Scientist: The target is a eukaryotic E2 ubiquitin-conjugating enzyme: MSTPARRRLIRDFKKLQQDPPSGISGAPCDNDIMKWSAVIFGPDDTAWEGGTFKLTMHFTEDYPNKPPVVKFVCRLFHPNVYADGGICLDILQNNWSPIYDIAAVLTSIQSLLCDPNPNSPANSEAARLFQENPREYHKRVQATVEASWT

The starting design is a 93-residue minibinder: RRRLRRLRRLMRELFQEYMKEFFEENLSSDDDDDDDDDGDDDVDNTSYSQLFLEMIVLFSRFMREARRADPRDDRRLYREFRRELLRRRRRRR

How does it sit?

Colleague: All the structures and binding effects here are computed predictions, not measurements. Two binder helices, joined by an acidic loop, lie against the enzyme. On helix 1, R5 and R12 meet an acidic patch of target D44, D45 and E49. On helix 2, Y48 hydrogen-bonds to target Q17, F52 and I56 rest on the target's strands, and the later turns reach target W149.

Scientist: What does G39Q+D41L+F52Q do to the binder?

Colleague: In the loop, G39 has no steady partner and D41 touches target S2. F52 covers target S25, G26, A27, S37, A38 and V39. The step ranks far lower than the start, with no reliable placement. A polar amide probably suits that strand surface poorly, though the three swaps cannot be separated.

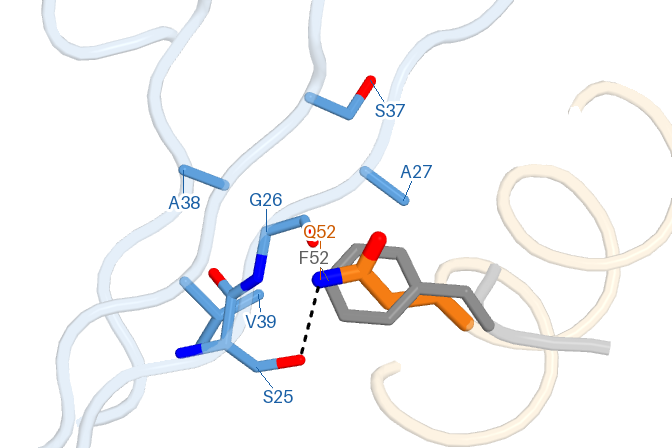
F52Q is shown with the old side chain gray, the new one orange, and target S25 to A27 and S37 to V39 blue. Dashes in these pictures mark polar contacts in a single prediction; only those that persist from model to model count as bonds in the text.

Scientist: And F15Y?

Colleague: F15, on helix 1, leans against target F41. Predicted binding is about unchanged, so the start remains the baseline. Tyrosine keeps that contact and hydrogen-bonds to target S25, perhaps only repaying the cost of taking its hydroxyl out of water.

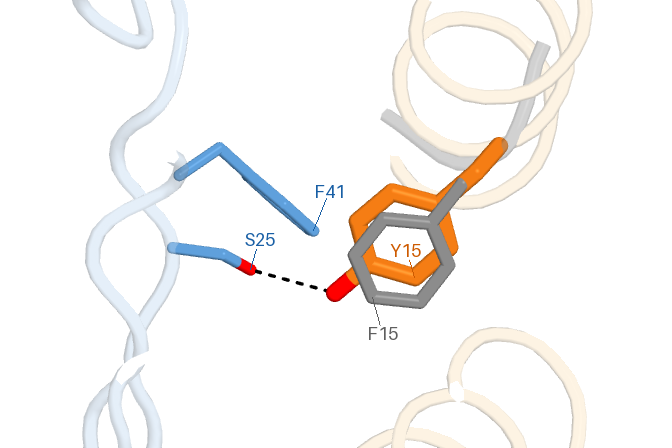
F15Y is shown with target S25 and F41.

Scientist: What about R9N+F23L+F52L?

Colleague: On helix 1, R9 grazes target D44 and F23 lies against target F13, K14 and Q17, while F52 covers the strands. Together the swaps are predicted to weaken binding, and no dependable complex emerges. Leucines may fill less space than the rings they replace.

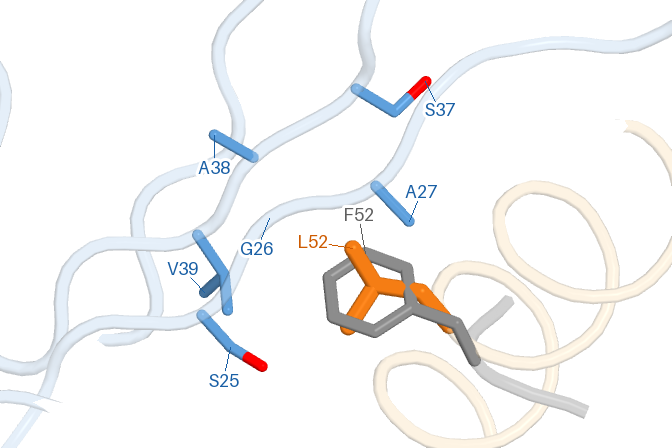
F52L is shown with target S25 to A27 and S37 to V39.

Scientist: How does R12V+F23S+I56Y fare?

Colleague: R12 touches target F41 and forms a salt bridge with target D44. F23 sits on the target helix around F13, and I56 meets target V39 and K54. This ranks lower, with its placement uncertain. Lost charge, lost ring contact or crowding by tyrosine could each contribute.

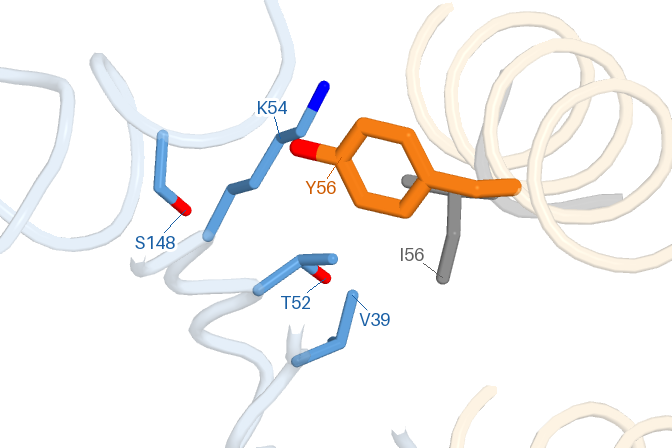
I56Y is shown with target V39, T52, K54 and S148.

Scientist: And F52H alone?

Colleague: F52 spans the two strands around target G26 and A38. The swap is predicted to diminish binding, leaving no trustworthy arrangement. Histidine is smaller and more polar, so a ring alone seems insufficient here.

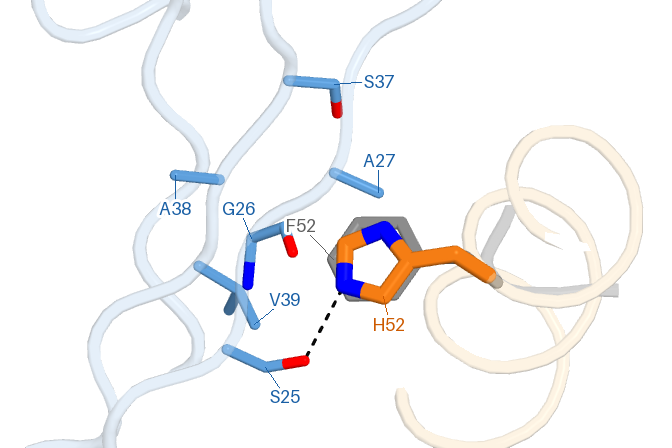
F52H is shown with target S25 to A27 and S37 to V39.

Scientist: What happens with D40N+R64L?

Colleague: Loop residue D40 brushes target S2 and I10, and R64, on helix 2, hydrogen-bonds to the backbone of target W149. The step ranks about level, and the baseline stays. N40 has no steady partner, while L64 rests against target W149, possibly offsetting the lost bond with nonpolar contact.

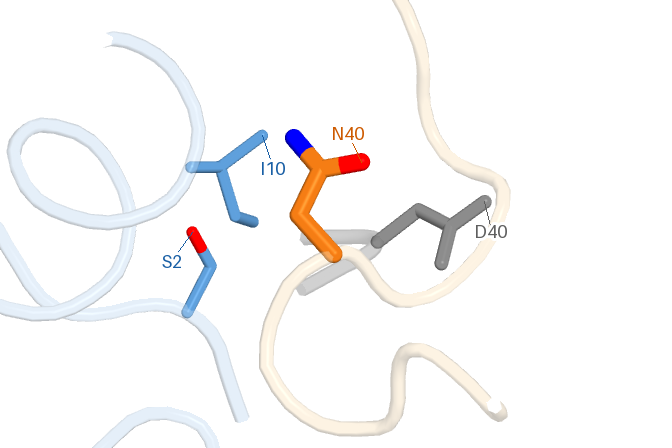
D40N is shown with target S2 and I10.

Scientist: What about D30Y in the binder's loop?

Colleague: That aspartate has no lasting contact with the target. The swap is predicted to boost binding and enters the baseline. Y30 lies against target I10, and its backbone hydrogen-bonds to target K14. The ring plausibly gives a highly charged loop a nonpolar foothold.

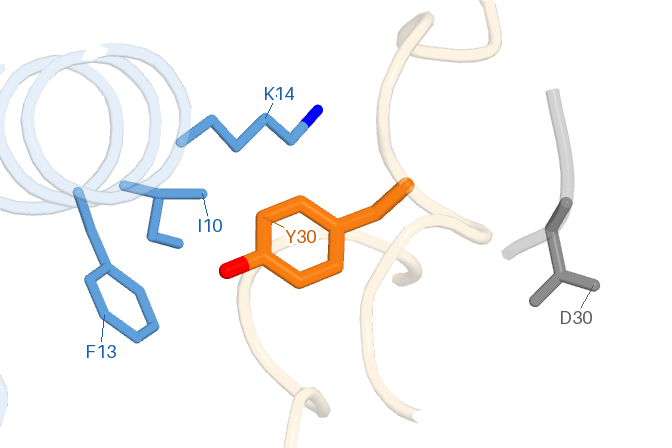
D30Y is shown with target I10, F13 and K14, with the old binder overlaid on the new pose.

Scientist: With Y30 in place, what does F52L do by itself?

Colleague: F52 still covers the same strand patch, and replacing it ranks lower. L52 reaches only target G26 and S37. Binder N45 also loses its hydrogen bond to target P28, and binder Y48 lets go of target Q17. The broad, flat ring apparently helps seat its neighbours too.

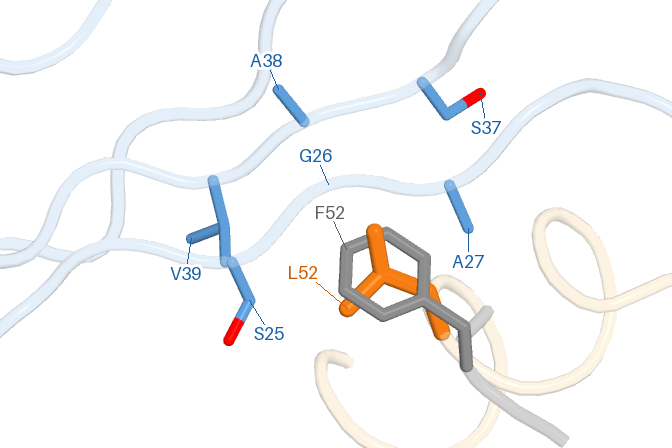
F52L is shown against target S25 to A27 and S37 to V39.

Scientist: And F52N+S60A+R64M?

Colleague: All three are on helix 2, with F52 on the strands and S60 and R64 touching target W149. The step is predicted to weaken binding greatly, and the binder has no reliable position. Small, polar asparagine is a likely cause given the single swaps at 52, although the other two may contribute.

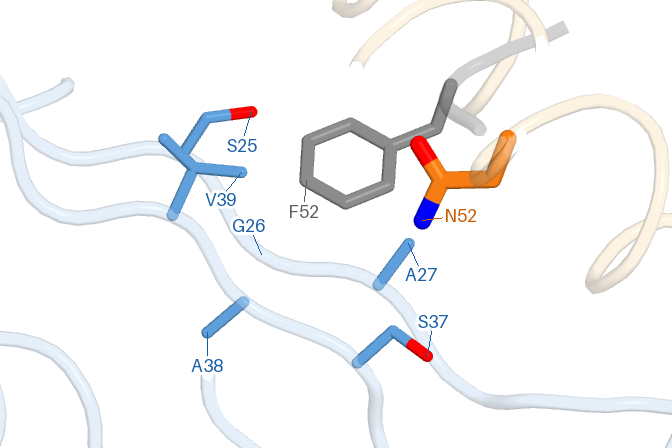
F52N is shown with target S25 to A27 and S37 to V39.

Scientist: How about Q16N+S49T+L53F?

Colleague: Q16, on helix 1, hydrogen-bonds to the target backbone at P21 and I24. On helix 2, S49 bonds to the backbone of target P28, and L53 skims target S37. This ranks lower and gives no dependable contacts to inspect. Asparagine may be too short, or the bulkier residues may crowd the interface.

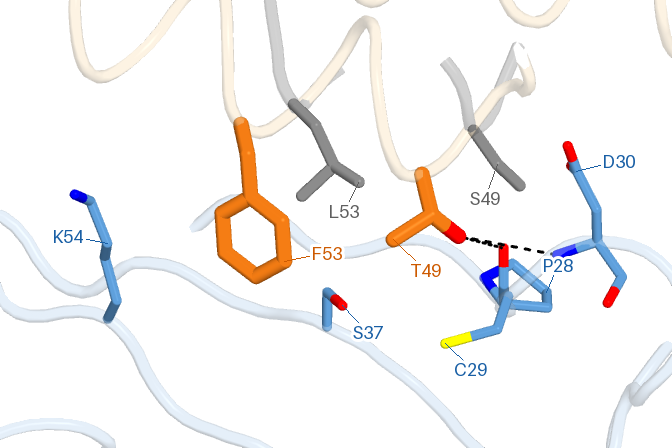
S49T+L53F is shown with target P28, C29, D30, S37 and K54.

Scientist: What does R5N+F15L do?

Colleague: R5 lies along target D44 and E49 and pairs with target D45, while F15 touches target F41. Binding is predicted to diminish. N5 hydrogen-bonds to target E49 but makes no salt bridge, L15 hardly reaches target F41, and binder Q16 loses its bond to target P21. Poorer charge matching and looser packing may both matter.

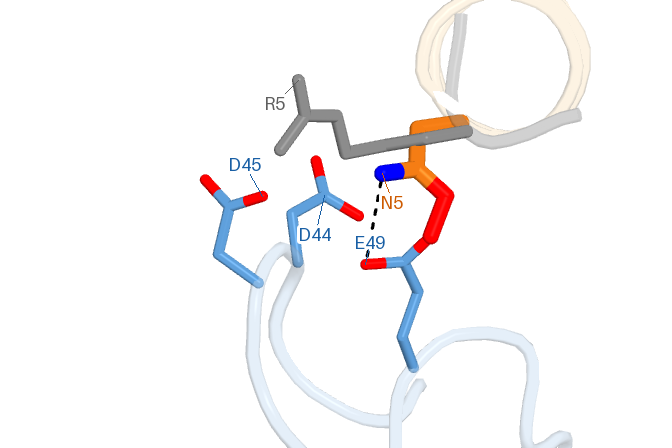
R5N is shown with target D44, D45 and E49.

Scientist: And L27K+D41S+L53R?

Colleague: L27, on helix 1, rests on target F13. D41 touches target M1 and hydrogen-bonds to target S2, and L53 grazes target S37. The combination ranks lower. R53 gains a salt bridge to target D30, but K27 only brushes target Q18, S41 has no steady partner, and binder R8 loses its bridge to target E49. The new charge pair seemingly cannot cover those losses.

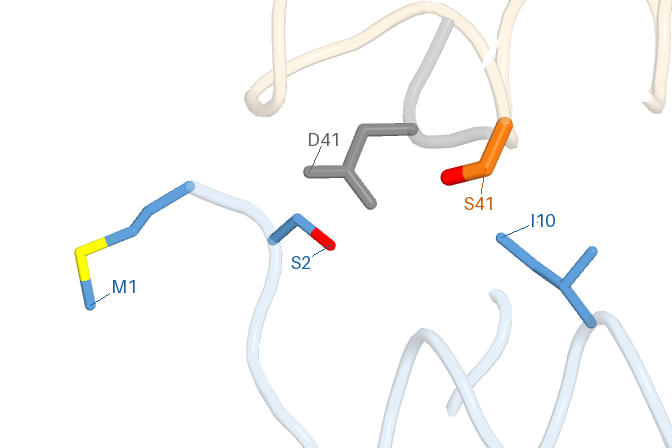
D41S is shown with target M1, S2 and I10.

Scientist: What about S60Q+R64A?

Colleague: Both old residues touch target W149, and R64 bonds to its backbone. The pair is predicted to strengthen binding greatly and joins the baseline. Q60 lies against target T52 and hydrogen-bonds to target K54 and the backbone of target S148, while A64 makes no steady contact. Glutamine's longer reach may explain the gain, but neither swap is tested alone. Helix 1 gives up some contacts, including F15 with target F41 and the R12 bridge to target D44.

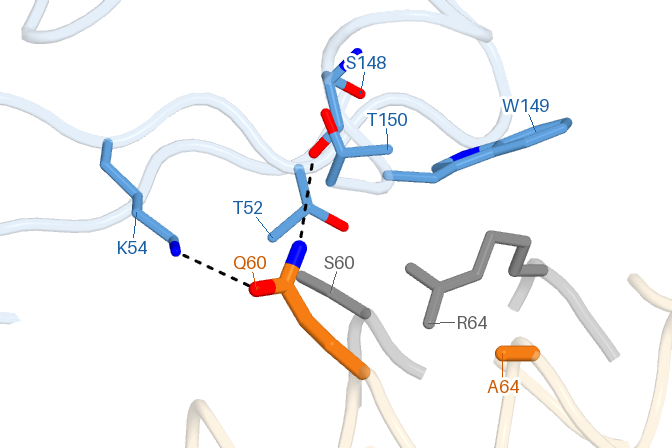
S60Q+R64A is shown with target T52, K54, S148, W149 and T150.

Scientist: How does F23Y+D37E+S49G fare?

Colleague: F23 meets target F13, K14 and Q17, loop residue D37 has no steady partner, and S49 bonds to the backbone of target P28. This ranks higher and becomes the baseline. Y23 keeps the same neighbours and E37 stays free. The backbones of binder G49 and Q50 now hydrogen-bond to target D30. Binder R8 gains a bridge to target D44 and F52 picks up target A38, while binder N45 leaves target P28. Glycine may let helix 2 settle closer, though the credit belongs to the set.

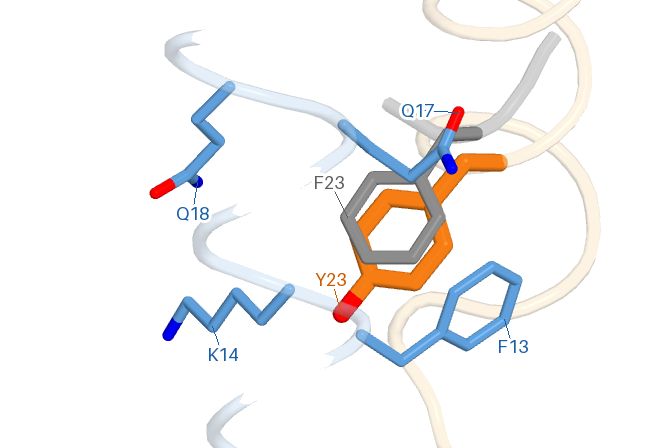
F23Y is shown with target F13, K14, Q17 and Q18.

Scientist: And D31A+N45I+F52H?

Colleague: In the loop, D31 forms a salt bridge with target K14 and N45 now has no steady contact. F52 covers the strands. The step ranks far lower. A31 makes a backbone hydrogen bond to target K14, and I45 meets target I10, F13 and P28. H52 touches only target S25, with a hydrogen bond, and binder G49 and Q50 lose their bonds to target D30. Uncovering the strands probably outweighs the new contacts, and the lost salt bridge may add to the cost.

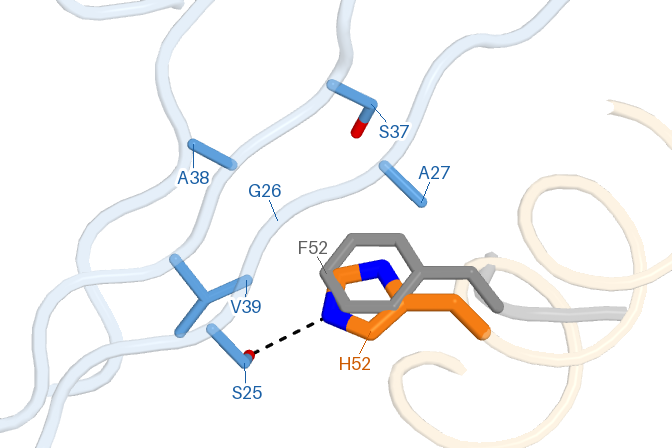
F52H is shown against target S25 to A27 and S37 to V39.

Scientist: Which design comes out best overall?

Colleague: The one carrying F23Y+D30Y+D37E+S49G+S60Q+R64A. It ranks far higher than the start and has a confidently predicted interface. Its sequence is: RRRLRRLRRLMRELFQEYMKEFYEENLSSYDDDDDDEDGDDDVDNTSYGQLFLEMIVLFQRFMAEARRADPRDDRRLYREFRRELLRRRRRRR

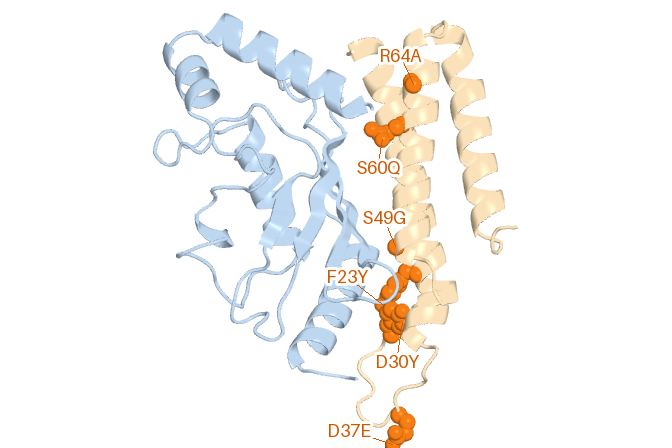
The whole final complex is shown with the target pale blue, the binder pale orange, and side chains that differ from the start as orange spheres.

Scientist: So what does this target want from a binder?

Colleague: Most clearly, the predictions favor phenylalanine at binder position 52, spread over the target's strands. Every step replacing it ranks lower, including leucine and histidine alone. Around it, the best model has nonpolar I56 and F59 on target V39 and F41, and Y23, L27 and Y48 around target F13.

They also favor glutamine at binder 60, reaching target K54 and S148, together with alanine at 64. Glycine at 49 is favored as part of its set. Tyrosine at 30 helps on its own, although its contacts do not persist in the final model. At the edges, binder R5, R8 and R9 match the acidic patch, Q16 bonds to the target backbone, and D31 pairs with target K14.

The predictions argue against smaller or more polar residues at 52. Less firmly, because those swaps come in groups, they argue against shrinking helix 1's nonpolar contacts or removing its arginines. An added hydrogen bond or salt bridge does not by itself ensure stronger predicted binding.